Substitutions in a nanobody designed against an RNase H type-1 domain

Target, an RNase H type-1 domain-containing protein from unclassified Candidatus Omnitrophota: MKNKRVEIYIDGGSRGNPGPAGIGVVILDERGKKIKDIAKYIGETTNNIAEYNALLYGLEEALIIRADEILINMDSELVAKQLSGDYRVKDSNIKPLFERALNMLKSFKGFEIKHIKREKNKEADKLVNKAINLASLI

Starting nanobody (VHH): EVQLVESGGGLVQAGGSLRLFCAASGFTFSDYDMSWLRQAPGKRREWVALIMRGGNILYADSVKDRFTISRDNAKNTVSLQMNSLKPEDTAIYFCARPYSPGAISAFPGPLYWGQGTQVTVSS

Folding the sequences together gives this model.
């Protein structure tokens, strides 16, 4: 069977730190066609926890659709540098999420994680806002 | 300009050990993640181990607990200690670096890699 490759854009954020928080995930096939997106409210939390949750939702969905190779795009410099080891993870609330993310990467036949500029992550950002806005109506 | 030169391959009996080395030049070594890949005859190239520029390490499940990757930023070298070798580990082993600094890449994506070093594990 041919390797299945996807490109994933993730974003997480809160309104306030802590505050109402959401995640956005966009999954594209090899030709750039969107095959799925996710907008999910995750309760009240911090920006950094929201970013890690967005990453975990993206990785879990890639496993569910049985992707073999993944490219993950994120605009959080902090999360990218923590994953690389450039920044040490000291926060006890972040560390389990960080460790789970690293463990999930092992399941792929290939992976790449890129730090991208915010203006290149607009669709994922819209999903974050959508998730938070919908939760405020309830 | 980017050069990666692997060494340390050879013929070894199943259950044995080998240590591979990679000498890197032509770039700021400490800015890049480094990885080992392998390619067995008739198979696709696969990642084996990744050592990130900040020190985090990942192994493919097939080599976990048997292989150890390390780097020496002062000497611009990456090593792969391979223990408990199996015939399935027979492959050409390549040291690799992503094109972009700051990318965390175990494959795919564009990589530089060397000529490789042959590891043959006999039963």
């Amino acid at each position: 069977m041919k390797n299945k490759r996807v490109e994933i854009y993730i974003d997480g954020g809160s309104r306030g730190n802590p505050g109402p928080a959401g995640i956005g995930v966009v999954i594209l096939d090899e030709r750039g066609k969107k095959i799925k997106d996710i907008a999910k409210y995750i309760g009240e939390t911090t920006n950094n926890i929201a970013e890690y949750n967005a990453l975990l939702y993206g990785l879990e969905e890639a496993l569910i659709i049985r992707a073999d190779e993944i490219l993950i795009n994120m605009d959080s410099e902090l999360v990218a540098k923590q994953l690389s080891g450039d920044y040490r993870v000291k926060d006890s609330n972040i560390k389990p999420l960080f460790e789970r993310a690293l463990n999930m990467l092992k399941s792929f036949k290939g992976f790449e994680i890129k730090h991208i500029k915010r203006e290149k992550n607009k669709e994922a950002d819209k999903l974050v806002n959508k998730a938070i806005n919908l939760a405020s109506l309830i | 300009e980017v050069q990666l030169v692997e060494s340390g391959g050879g013929l070894v009996q199943a259950g044995g050990s080998l240590r591979l080395f990679c000498a890197a030049s032509g770039f700021t070594f400490s800015d890049y993640d480094m990885s080992w890949l392998r390619q067995a005859p008739g198979k696709r190239r696969e990642w084996v181990a990744l050592i990130m520029r900040g020190g985090n390490i990942l192994y493919a499940d097939s080599v976990k607990d048997r292989f150890t990757i390390s780097r020496d930023n002062a000497k611009n070298t990456v090593s792969l200690q391979m223990n408990s070798l199996k015939p399935e580990d027979t492959a050409i082993y390549f040291c690799a670096r992503p094109y972009s600094p700051g990318a965390i890449s175990a494959f795919p994506g564009p990589l530089y890699w060397g000529q490789g070093t042959q590891v043959t594990v006999s039963s």

The site comprised a target strand (G110 to I113), a helix end and adjoining loop (Q82 to D86), and a second helix bearing L102 and K106. Binder CDR3 residues I104, A106 and F107 formed backbone hydrogen bonds with the strand, while CDR2 engaged the helix end and loop. Binder W47, L50 and L58 gathered around target F111.

All structures and outcomes described here came from computation, not laboratory measurement. Residues were numbered sequentially along each chain, not by an antibody scheme. Each trial made substitutions in the current lead, meaning the best nanobody so far, and was compared with it.

Trial 1. A103V enlarged a CDR3 alanine that only grazed target E112 and I113. The ranking was essentially unchanged, and the starting design remained the current lead. Valine rested against E112, a contact that apparently added little on its own.

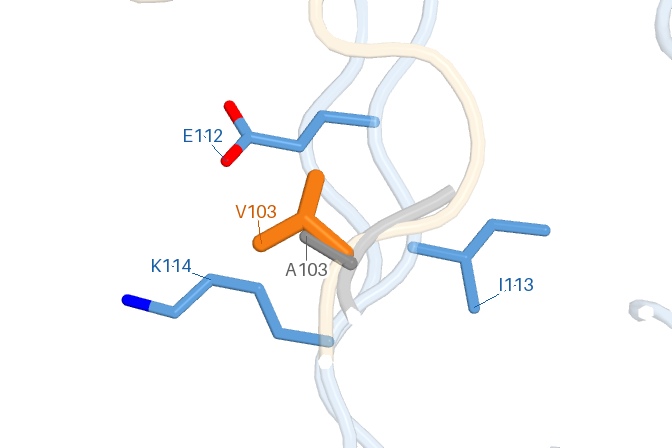
A103V beside target E112, I113 and K114, with the old side chain in gray, the new one in orange and target residues in blue. These views use one predicted model apiece and draw its polar contacts as dashes; only those that persist from model to model count as bonds in the text.

Trial 2. S105P replaced a CDR3 serine lying against target E112. The variant ranked far worse and was dropped. It could not be placed reliably on the target, so its contacts were unknown. Proline restricts the backbone and lacks an amide hydrogen, and it may have distorted the segment that paired with the target strand.

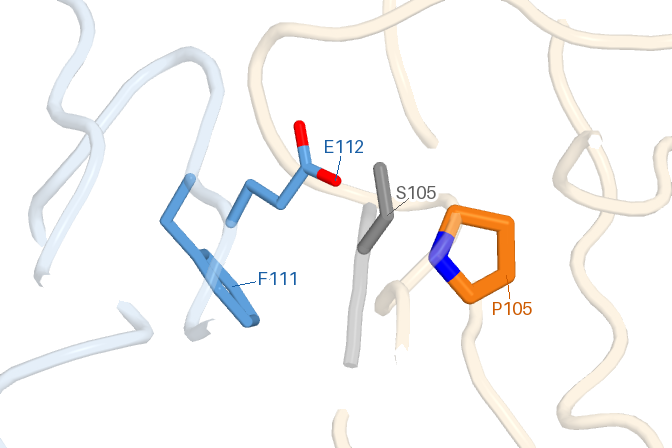
S105P near target F111 and E112, with the variant laid onto the earlier design's pose.

Trial 3. A106V altered a CDR3 alanine that touched target F111 and shared a backbone hydrogen bond with it. Predicted affinity increased, and the variant became the current lead. Valine made the same contacts, so these did not explain the gain. Its β-branched side chain may have filled the space better or favored an extended backbone.

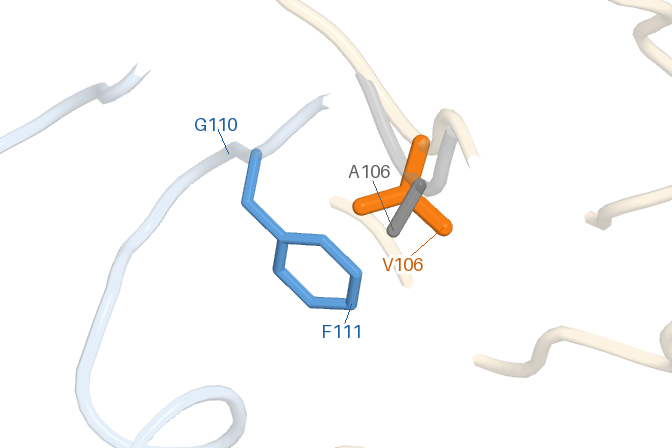
A106V beside target G110 and F111.

Trial 4. P110H replaced a CDR3 proline in marginal contact with target E112. The variant outperformed the current lead in silico by a wide margin and took its place. Histidine lay against E112 and hydrogen-bonded to it. Binder S105 also gained a hydrogen bond to E112, and framework R44 gained one to the backbone of target M1. Supplying the E112 carboxylate with donors probably accounted for much of the improvement.

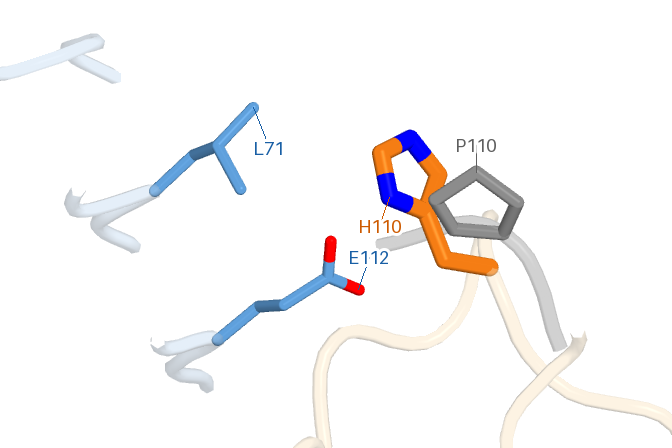
P110H beside target L71 and E112.

Trial 5. L50T put a smaller, more polar residue in place of a CDR2 leucine that contacted target F111. The calculation strongly disfavored it, and leucine was retained. Threonine made no persistent target contact. Binder R44 and W47 lost hydrogen bonds to the target backbone, although CDR3 gained some packing. Leucine's nonpolar reach was probably needed to cover the F111 ring.

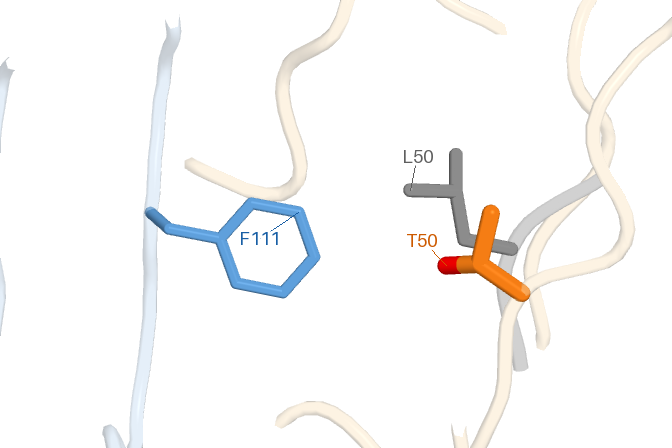
L50T near target F111.

Trial 6. F107I changed a CDR3 phenylalanine that touched target R5, E69, I70, F111 and E112 and paired with the F111 backbone. The two designs ranked about equally, so the current lead stood. Isoleucine lacked the backbone hydrogen bond and settled against target L71, G110, F111 and E112. One hydrophobic arrangement appeared to compensate for the other.

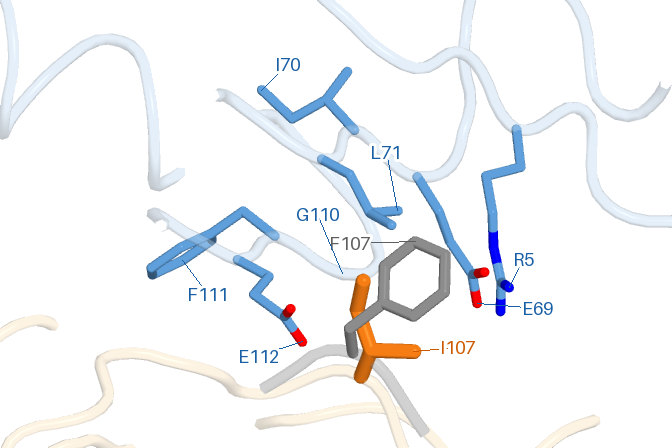
F107I among target R5, E69 to L71 and G110 to E112.

Trial 7. R53G and G55E in CDR2 were combined with F107N. R53 had formed a salt bridge with target D86 and a hydrogen bond with target S84, G55 had brushed S84, and F107 had spanned the target strands. Predicted affinity decreased sharply, and none was kept. G53 lost both polar interactions, E55 stayed peripheral, and N107 contacted only target G110 and F111. The missing salt bridge and reduced packing were both plausible causes, but could not be separated.

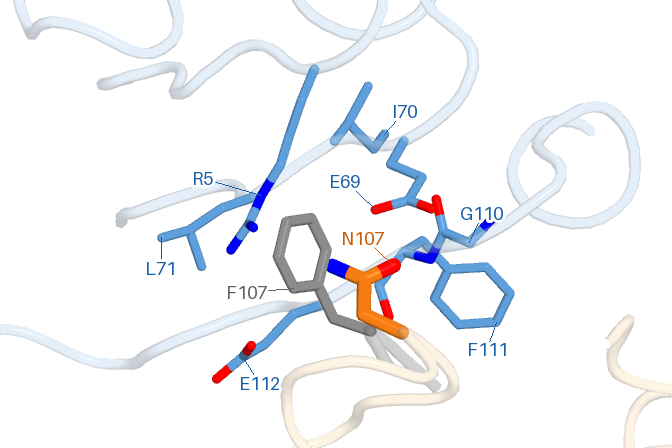
F107N among target R5, E69 to L71 and G110 to E112.

Trial 8. I104K introduced a charge at a CDR3 isoleucine that sat against target L83 and S84 and paired with the backbone of target I113. This variant was predicted to bind far worse and was discarded. Lysine kept the backbone bond and touched S84 and I113 but left L83, while binder N56 lost its hydrogen bond to target Q82. A flexible, charged side chain probably fitted this largely nonpolar spot poorly.

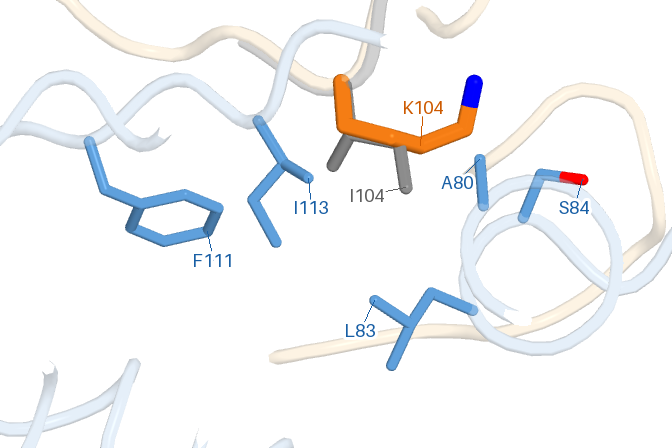
I104K among target A80, L83, S84, F111 and I113.

Trial 9. I104L exchanged the same isoleucine, in contact with target L83, S84 and I113, for its isomer. It underperformed severely in silico, and isoleucine stayed. Leucine retained the backbone bond and touched target L83, F111 and I113, but neither it nor binder N56 now packed against S84. N56 again lost its bond to target Q82. The position therefore seemed to depend on shape as well as hydrophobicity.

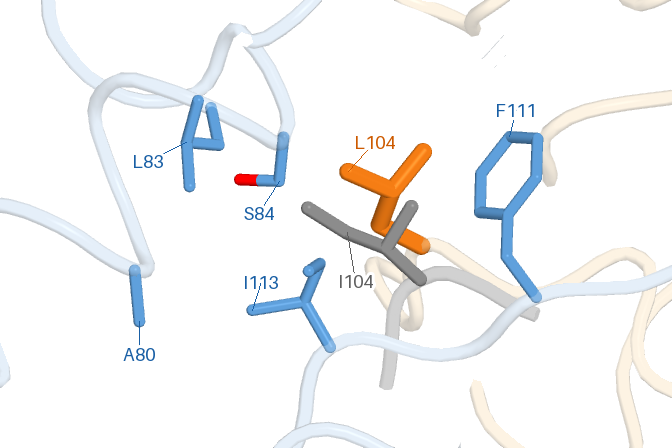
I104L among target A80, L83, S84, F111 and I113.

Trial 10. D31T in CDR1 accompanied A103V and F107I. D31 had no lasting target contact, A103 skimmed target I113, and F107 lay across target R5, E69, I70, F111 and E112. The combination ranked better and became the current lead. T31 remained off the interface, V103 met target E112 and K114, and I107 packed as in trial 6. Binder I104 gained contacts with target F111 and I113, and binder H110 with target L71. A103V and F107I had each been neutral alone, and D31T was never isolated, so no single substitution could be credited. Closer packing across CDR3 was a possible explanation.

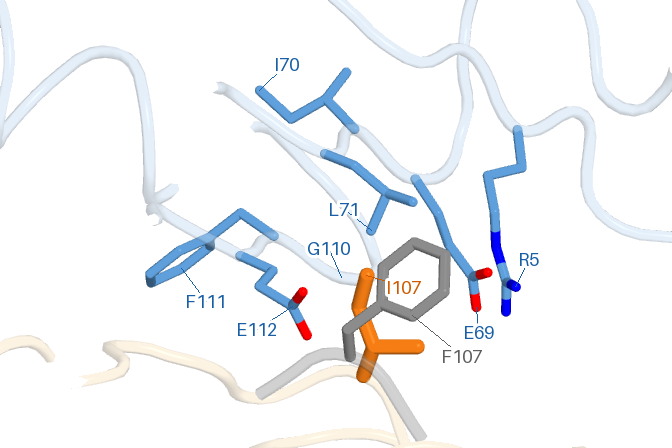
F107I, as made in trial 10, among target R5, E69 to L71 and G110 to E112.

Trial 11. L58F, S105M and I107G were made together. CDR2 residue L58 had contacted target L102, L105, K106 and F111, S105 had hydrogen-bonded to target E112, and I107 had covered target L71 and G110 to E112. The set was heavily disfavored by the calculation and was not adopted. No dependable binding geometry emerged. Crowding at 58, loss of the hydroxyl at 105 and removal of the side chain at 107 could each have contributed.

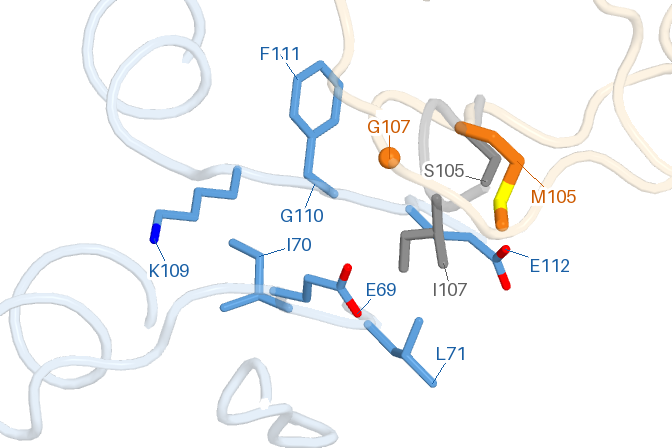
I107G and S105M near target E69 to L71 and K109 to E112, with the variant laid onto the earlier design's pose.

Trial 12. L58Y placed an aromatic ring where leucine had lain between target F111 and the helix residues L102, L105 and K106. A large decrease in predicted affinity followed, leaving the current lead unchanged. Tyrosine hydrogen-bonded to the backbone of target L83 but lost L105 and K106, and binder G54 lost its backbone bond to target S84. The larger ring probably displaced CDR2 at a cost that the new bond did not repay.

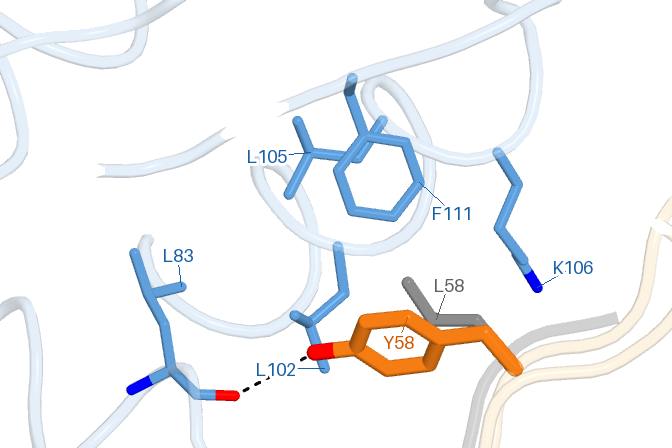
L58Y among target L83, L102, L105, K106 and F111.

Trial 13. R53H, N56W and S105K changed three polar residues. R53 had paired with target D86, N56 in CDR2 had hydrogen-bonded to the backbone of target Q82 and L83, and S105 had bonded to target E112. The variant ranked far below the current lead and was set aside. Its placement was too uncertain to assign contacts. Mostly neutral histidine may have weakened the charge pairing, and tryptophan or lysine may have been too large, but their effects were not separable.

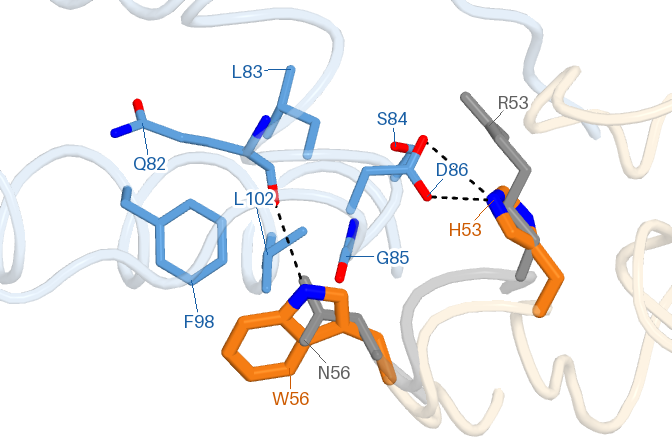
N56W and R53H near target Q82 to D86, F98 and L102.

Trial 14. I104V shortened the isoleucine, which by then contacted target L83, S84, F111 and I113. The variant was predicted to bind worse and was not retained. Valine preserved the S84 and I113 contacts, including the backbone bond, but no longer reached L83 or F111. The penalty was milder than those for lysine and leucine on an earlier lead, suggesting that β-branching and length both mattered.

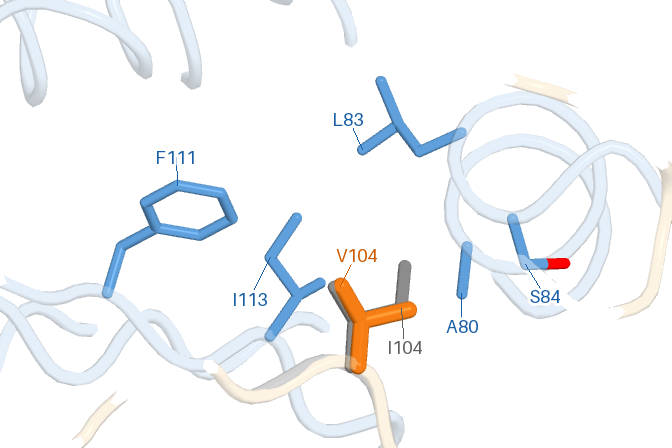
I104V among target A80, L83, S84, F111 and I113.

Trial 15. S105T added a methyl group to the serine that hydrogen-bonded to target E112. Predicted affinity held about level, and serine was kept. Threonine reproduced both the bond and the packing with E112, although binder I104 lost contact with target F111. A small hydroxyl-bearing side chain appeared sufficient here.

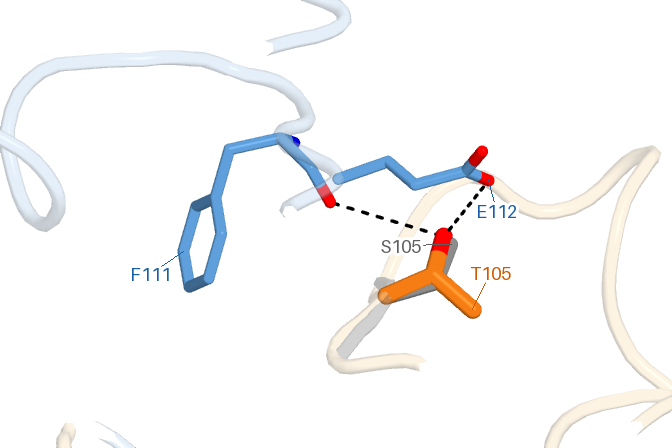
S105T beside target F111 and E112.

Trial 16. L50I, L58A and I107R altered three residues that touched target F111, with L58 also reaching the second helix and I107 reaching target L71. The variant greatly underperformed in silico and was dropped. I50 scarcely reached F111, and A58 had no stable contact. R107 formed a salt bridge with target E69 and a backbone bond with F111, but approached the like-charged target R5. Binder D61 gained a salt bridge with target K106. Lost hydrophobic packing probably outweighed these polar gains, though no substitution was tested alone.

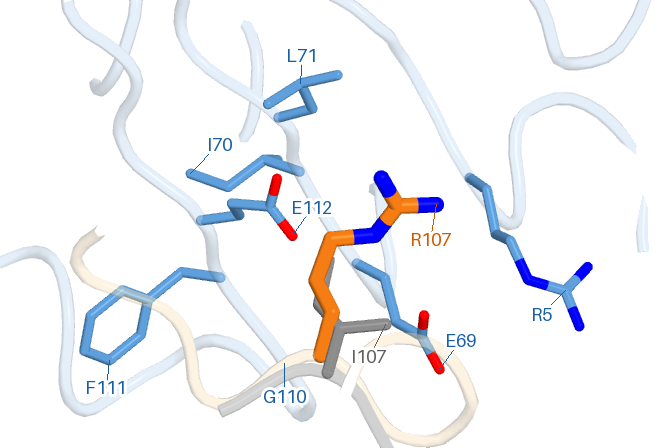
I107R among target R5, E69 to L71 and G110 to E112.

Trial 17. G54A added a side chain to the CDR2 glycine whose backbone hydrogen-bonded to that of target S84. The calculation disfavored the change, and glycine remained. Alanine touched target G85 and D86, but the S84 bond disappeared, as did the bond from binder N56 to target Q82. Glycine likely allowed a close backbone approach that a methyl group hindered.

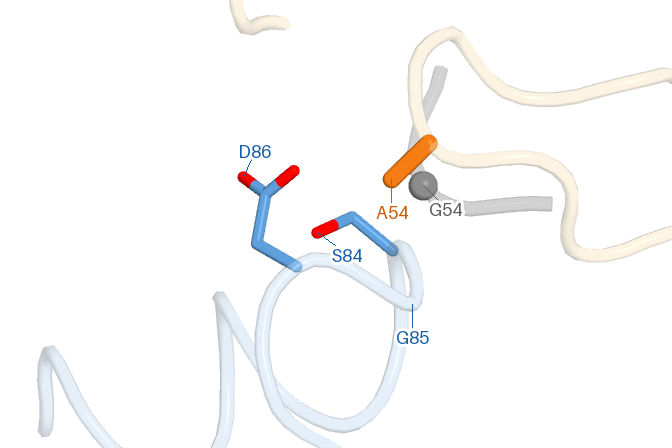
G54A beside target S84, G85 and D86.

The best design overall was that of trial 10, carrying D31T, A103V, A106V, F107I and P110H. It ranked far better than the starting nanobody, and its interface was predicted with confidence.

Final nanobody: EVQLVESGGGLVQAGGSLRLFCAASGFTFSTYDMSWLRQAPGKRREWVALIMRGGNILYADSVKDRFTISRDNAKNTVSLQMNSLKPEDTAIYFCARPYSPGVISVIPGHLYWGQGTQVTVSS

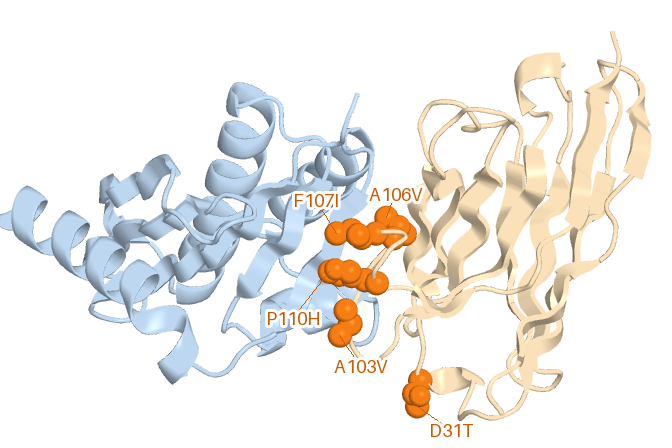
The final complex, with the target in pale blue, the binder in pale orange and side chains that differ from the start as orange spheres.

Taken together, the predictions favored a binder that paired its CDR3 backbone with the target strand and enclosed target F111 in hydrophobic side chains. On the binder, this meant leucines at 50 and 58 alongside W47, isoleucine specifically at 104, valine rather than alanine at 106, and isoleucine or phenylalanine at 107. Target E112 was best served by hydrogen-bond donors, namely histidine at binder position 110 and serine or threonine at 105. Along target Q82 to D86, the favored CDR2 kept glycine at 54, the hydrogen bonds of N56 and the salt bridge of R53, although the last two were varied only in combinations. The calculations argued against proline at 105, threonine at 50, tyrosine at 58, alanine at 54 and even conservative replacements at 104. Added polar contacts did not rescue variants that gave up hydrophobic packing around target F111 and the neighboring helix.